# Designing a minibinder against asparagine synthase from Agromyces atrinae

The starting design was a helical minibinder of 70 residues, modelled against asparagine synthase from Agromyces atrinae. All structures and outcomes described here were computed, and none was measured experimentally.

Target sequence: MAWFRRRAASRPPRIPAFLRALKQPEIDPLESAAEGVMLAEYAGVMRLKNRIIVATLGAGGDFSPDAHREDAREVLRALADESRRASDRLVAEREAAMMLHGRGTHQHDYRSGDATNLELREEIGRLVASRLEEKCSDDEALDELIERARAAAWADVAVEIESTLDREVAASRRDPDYEAERDERMRQVRMVDLLWLQVDRQRT

Starting design: SEEERREELKLVLRALKAAYRSDNFKAAAELIIYIYQPDKSEEGREAYRKLIEGMKEGNPEEVIDELLAS

The two are predicted to dock like this:
């Protein structure tokens, strides 16, 4: 009974579910790096999804498998570089803290614990970067990332369709000319259905 | 007529399957909006709902095939 009242009374800021896996009492650097790679892959899926959507909608062209594979490599390299730069910043922060510690205004026990935690995070960041770089040469990993990004892109298209239709319904209630314009657009789509199959398939 | 609407829906669903397989997001979106007919086709509105749910759940081709089979 008491546990649910404590939870309700001291609700912290929302933490994404995938970040909660990092709050273990004892942390194995390899296990933490694997979780860091999973977080980086999620970010990679979202970046690649946005690239797929922008390239297709902006150009009005079809999906190209070759373009997605190189984009996936670029996304993974960027995430690996970010993880390495984050680790490099932690090295600089730890070195700065050690300089201040030597000037005699700090609690020794607290400062020592901070340096150890920074070293652990540095190691995890480097391991994550190395694992992501390995995936750039792993065709199965690239294909998995692309498929996840493709599924996420189609989910975003569904959300955009719903939003578009909600706006059209709202507009037609305010302006009778919107109903006529919407009907004309629907008629035009209907007239080109077979042509869309020929044009939109793209030559492969 | 109702028969004409059903045949038209099947043509659009075949076009949608091709658009999905080629990742043509623009064509797919326009075809799905076309399936959502504002003049009260219950069959079109139900197909729309299933397609949207399928896209969000990552199985839109399975939903298209089910709709074509009905």

The binder's second and third helices lay along a largely hydrophobic helical stretch of the target, from W154 to L165. At one end, binder Y20 and D23 met target R150. Toward the other, binder E8 and Y34 reached target R190. Every change below was made in the binder, on the best design so far.

## Round 1: Y48K

Y48, in the binder's third helix, packed against target L165. With lysine there, predicted affinity decreased, and the change was dropped. The complex could not be modelled with confidence, so the new contacts are unknown. A flexible, charged side chain probably covers a leucine less well than an aromatic ring does.

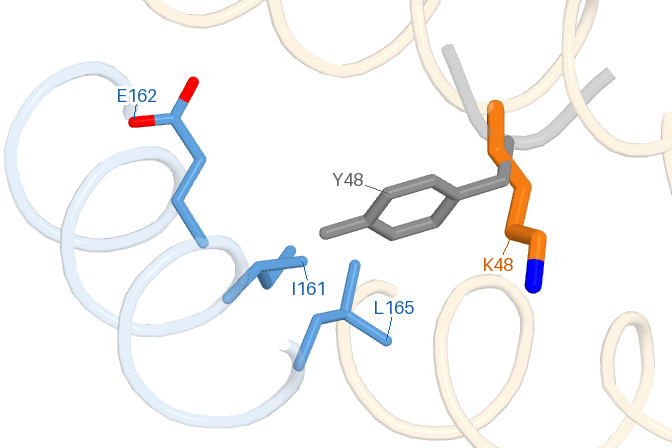
Y48K near target I161, E162 and L165, with the old side chain in gray, the new one in orange and target residues in blue. Only one of the repeated predictions is pictured each time, with dashes for its possible hydrogen bonds; some don't hold up in repeat predictions, and the text doesn't count them.

## Round 2: M55L

M55, also in the third helix, rested on target W154, V157, A158 and I161. The leucine variant was expected to be a stronger binder and became the best design so far. L55 touched only W154 and A158, while binder Y20 gained a hydrogen bond to target R150. Leucine is less flexible than methionine and may settle onto this nonpolar patch at a lower cost.

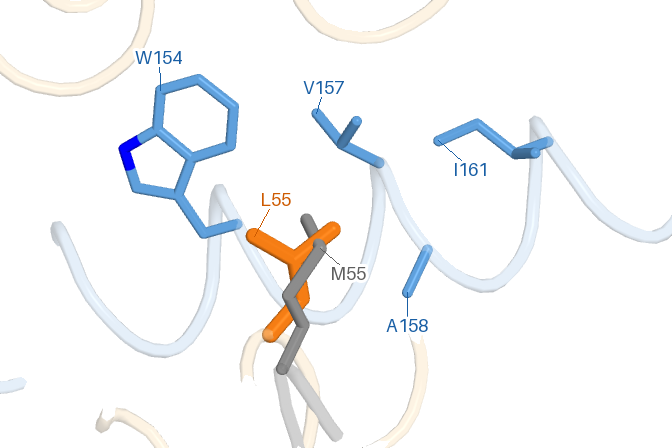
M55L beside target W154, V157, A158 and I161.

## Round 3: D23F

D23, in the loop before the second helix, packed on target T56, F63 and R150, formed a salt bridge with R150 and hydrogen-bonded to W154. Phenylalanine gave a poorer predicted binder and was not kept. The ring still met F63 and R150 but made no polar bonds, and nearby backbone hydrogen bonds to both residues disappeared. A bulky nonpolar group probably disturbs this hydrogen-bonded corner.

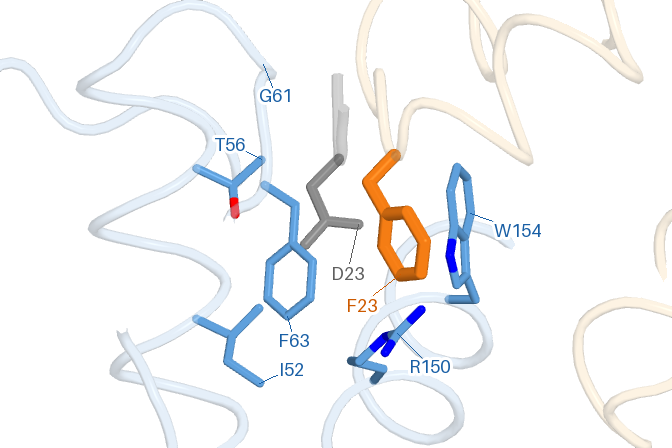
D23F among target T56, F63, R150 and W154.

## Round 4: A27K

A27, in the second helix, had no consistent contact with the target. Predicted affinity increased with lysine, and the change was carried forward. K27 formed a salt bridge with target D193, plausibly because its long side chain could span a gap that alanine could not. The pose also shifted, and some contacts of binder residues 20 to 23 were lost, so the bridge may not be the whole explanation.

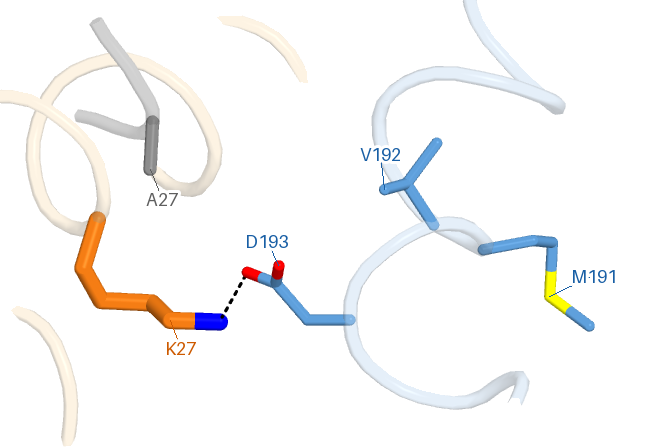
A27K near target M191, V192 and D193.

## Round 5: I33F

I33, in the second helix, now only grazed target I161 and M186. Phenylalanine left predicted affinity essentially unchanged, so isoleucine stayed. The ring packed against target I161, L165, M186 and V189, but this broader contact brought no evident benefit.

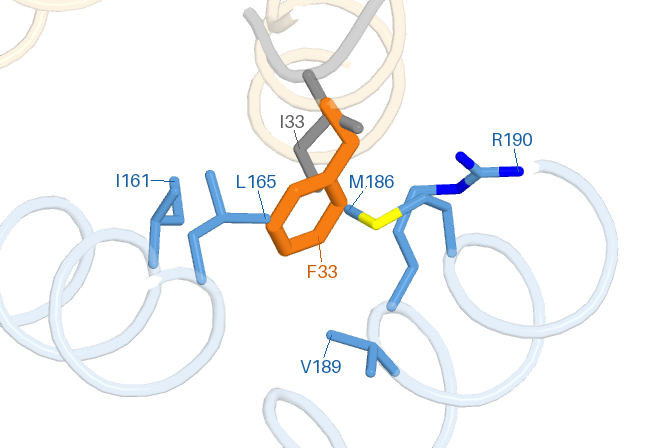
I33F amid target I161, L165, M186 and V189.

## Round 6: Q37R

Q37, in the loop after the second helix, brushed target R182. The arginine variant was expected to bind about as well and was set aside. R37 made similarly slight contact with R182, which suggests a peripheral position.

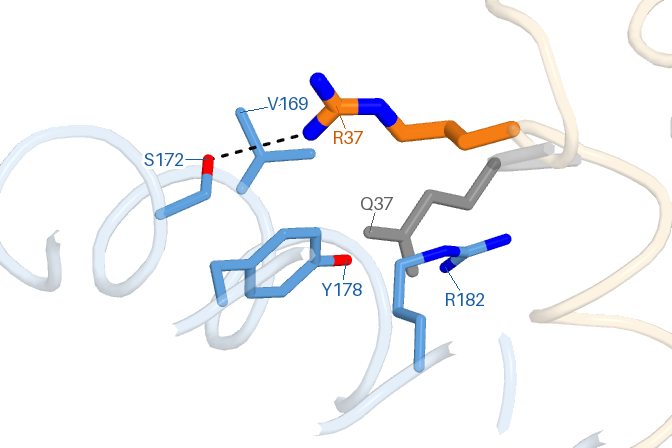
Q37R near target V169, Y178 and R182, with the old binder superimposed on the new pose.

## Round 7: P38V

P38, in the same loop, made no lasting target contact. Valine had little effect on predicted affinity and was not adopted. V38 also stayed clear of the target, although neighbouring binder Q37 gained packing on target L165 and a hydrogen bond to target E168.

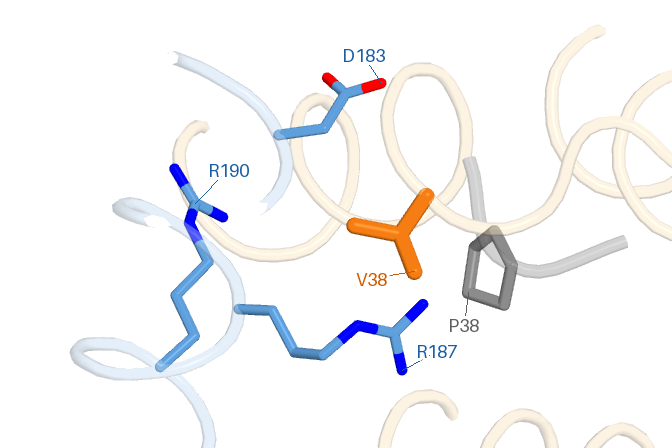
P38V with target D183, R187 and R190.

## Round 8: D23E and A29T

Loop residue D23 packed on target F63 and R150, with polar bonds to R150 and W154. A29, in the second helix, lay against target I161. Together the changes were expected to make a weaker binder, and both were discarded. E23 and T29 retained those contacts, but the pose moved. The longer acid may have pushed the loop aside, or the branched, polar threonine may have suited its helix and nonpolar partner poorly; the effects cannot be separated.

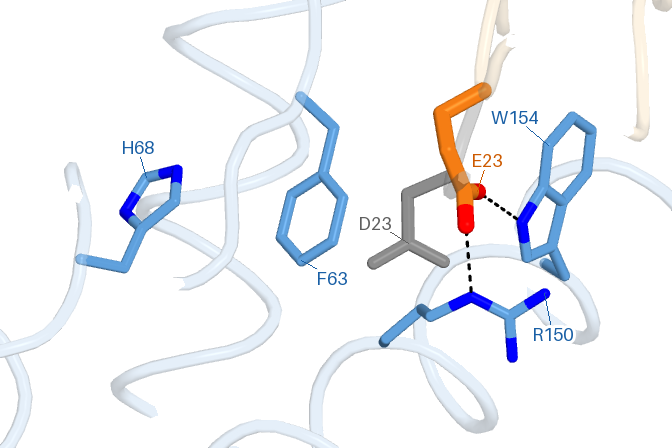
D23E beside target F63, H68, R150 and W154.

## Round 9: A15K

A15, in the first helix, had no regular target partner in the best design so far. Lysine gave a comparable predicted binder, and alanine was retained. K15 found no partner either, consistent with a position outside the main interface.

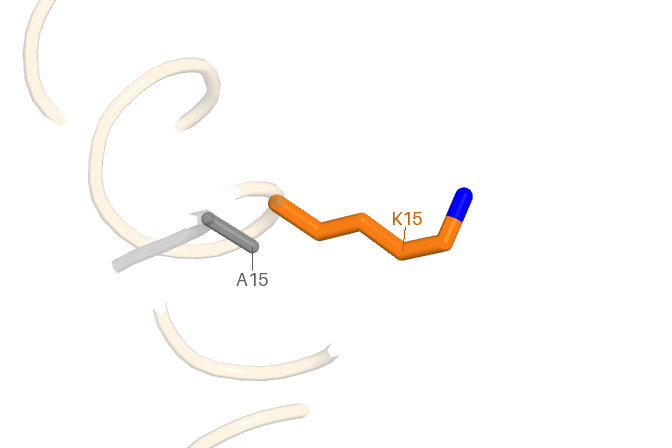
A15K, with no target residue close enough to be drawn.

## Round 10: A28E

A28, in the second helix, sat against target W154. Predicted affinity decreased sharply with glutamate, and the change was rejected. No reliable pose emerged. The likely cause is that a larger, charged side chain cannot occupy the space where a methyl group met the tryptophan ring.

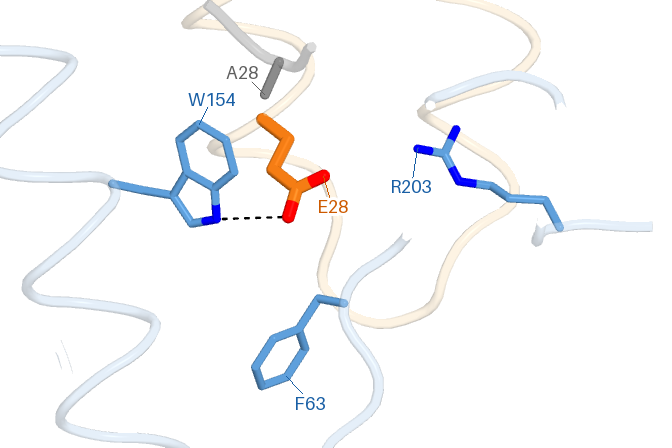
A28E near target F63, W154 and R203.

## Round 11: E30D

E30, in the second helix, did not consistently touch the target. Shortening it to aspartate made no appreciable difference to predicted affinity, so glutamate remained. D30 likewise lacked a partner, and new contacts between the binder's first helix and target L194 and L197 gave no net advantage.

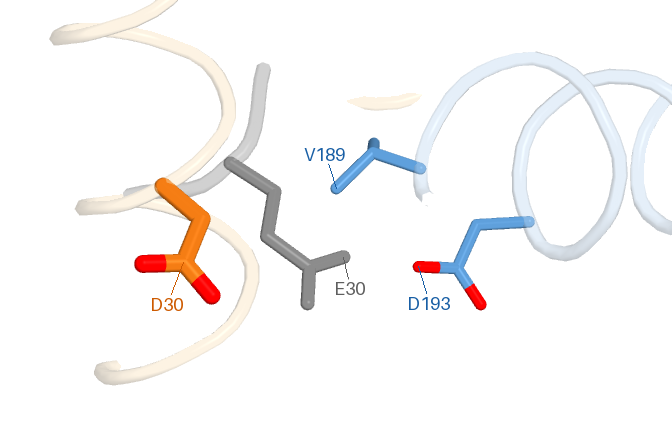
E30D with target V189 and D193.

## Round 12: F25G and I33L

In the second helix, F25 nestled among target I52, I53, T56, A153, W154 and V157, while I33 lightly touched target I161 and M186. The double variant was a much poorer predicted binder and was abandoned. G25 only skimmed target L57, W154 and V157, L33 packed on I161, T164 and L165, and the pose shifted. Emptying the hydrophobic pocket is the likelier cause, since position 33 had tolerated phenylalanine, but neither change was tested alone.

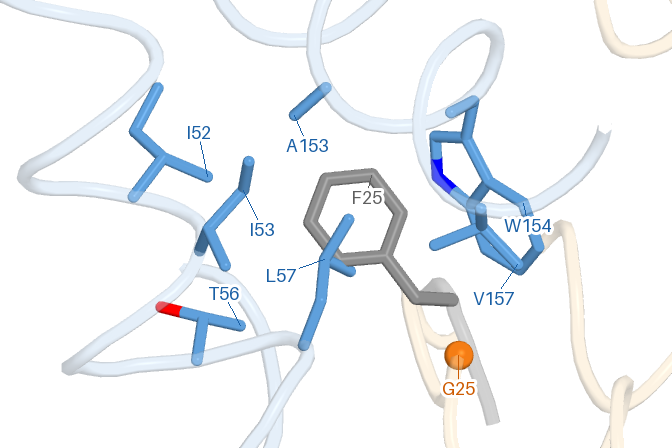
F25G among target I52, I53, T56, A153, W154 and V157.

## Round 13: D23S and Q37R

D23 still packed on target F63 and R150, pairing with the charge of R150 and hydrogen-bonding to W154, while Q37 made glancing contact with target R182. With both loop residues replaced, predicted affinity increased, and this became the best design so far.

S23 kept the packing and hydrogen-bonded to R150, while R37 remained marginal. Binder S22 gained a hydrogen bond to target D62, and binder N24 gained one to the backbone of target G61. Because Q37R alone had been neutral, the serine probably drove the gain. A small polar side chain may let the binder's loop settle against the target's, which would also fit the results with phenylalanine and glutamate.

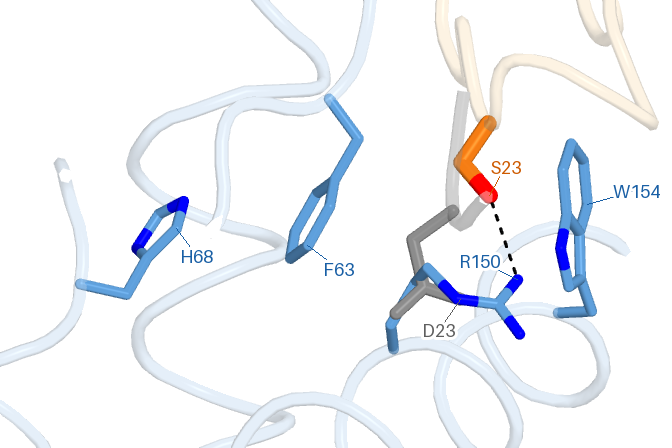
D23S beside target F63, H68, R150 and W154.

## Round 14: Y20F and Y48E

Y20, in the first helix, packed on target W154, and Y48, in the third, on target L165. This pair was expected to be a far weaker binder and was not kept. F20 and E48 held the same partners, but binder N24 and K26 lost hydrogen bonds to the target's backbone. As in round 1, a charge beside L165 is suspect, here compounded by nearby target E162, although the missing hydroxyl at position 20 could also have contributed.

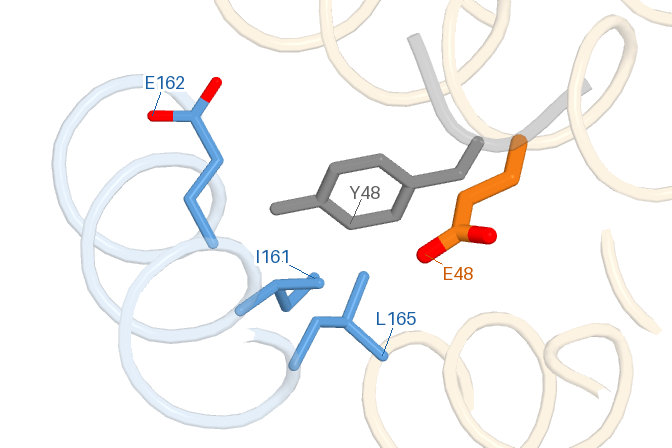
Y48E near target I161, E162 and L165.

## Round 15: K27Y and K56V

K27, in the second helix, no longer held a steady target contact. K56, in the third, packed on target A158 and formed a salt bridge with E162. Predicted affinity decreased greatly, and both lysines were retained. Y27 packed on target V189 and hydrogen-bonded to D193, whereas V56 scarcely reached A155 and A158. Losing the E162 bridge may have mattered, but binder S22 and N24 also lost hydrogen bonds, and neither change can be singled out.

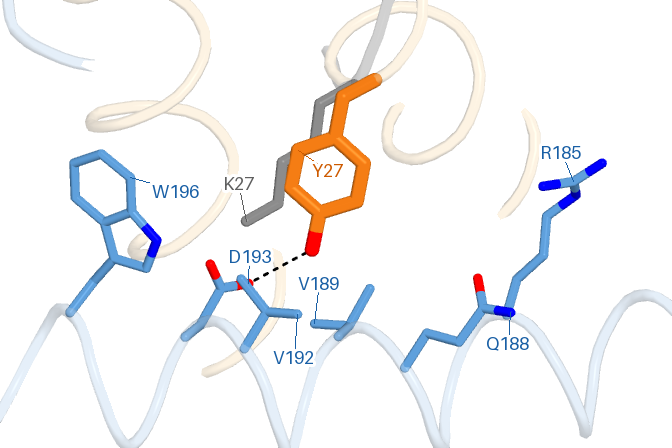
K27Y near target V189, V192, D193 and W196.

## Round 16: D39E

D39, in the loop before the third helix, had no stable contact with the target. Glutamate produced a markedly poorer predicted binder and was discarded. E39 came close to target E179, suggesting repulsion between like charges. Binder S22 and N24 also lost hydrogen bonds, a distant effect that the local contacts do not explain.

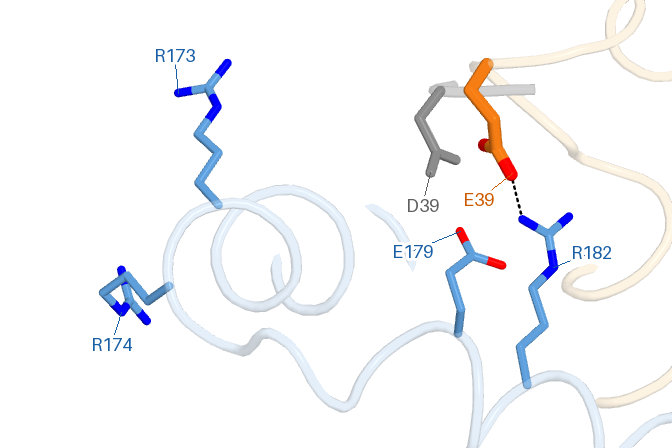
D39E near target R173, R174, E179 and R182.

## Round 17: A29F and L55Y

A29, in the second helix, touched target I161, and L55, in the third, packed on target W154 and A158. The variant with both aromatics was expected to be a much weaker binder and was dropped. F29 spread across target E160, I161 and T164, Y55 kept only W154, and binder S22 lost its hold on target D62 and F63. Either ring, or both, may have been too large for this closely packed surface.

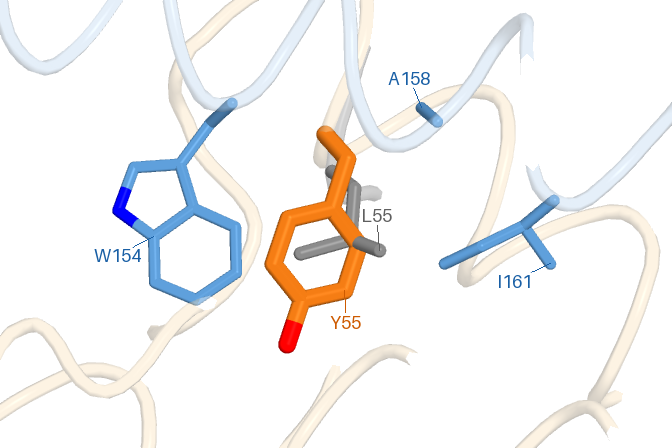
L55Y beside target W154, A158 and I161.

## The final design

The best design overall came from round 13 and carried D23S, A27K, Q37R and M55L. It was a far better predicted binder than the start, with a confidently modelled interface.

Final sequence: SEEERREELKLVLRALKAAYRSSNFKKAAELIIYIYRPDKSEEGREAYRKLIEGLKEGNPEEVIDELLAS

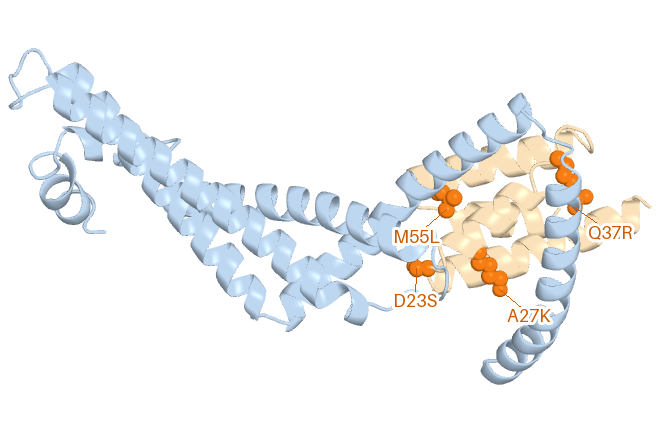
The whole final complex, with the target in pale blue, the binder in pale orange and the side chains that differ from the start as orange spheres.

## What this target wants from a binder

The predictions favor closely fitted nonpolar packing along the target helix from W154 to L165. On the binder, this means a large hydrophobic residue at 25, small ones at 28 and 29, leucine at 55 and tyrosine at 48, supported by Y20, I32, I33 and I52. The evidence for 25 and 29 comes only from paired changes.

At the edges, the predictions favor a small polar residue at binder position 23, facing target R150, with binder S22, N24 and K26 hydrogen-bonding to the target loop from G58 to F63. They also favor keeping binder K56 opposite target E162, and lysine over alanine at 27, although its bridge to target D193 did not persist.

They disfavor charges at binder positions 28 and 48, bulk at 23, added aromatic bulk at 29 and 55 together, and a longer acid at 39 near target E179. The single changes tried at 15, 30, 33, 37 and 38 mattered little, and extra contacts alone did not ensure higher predicted affinity.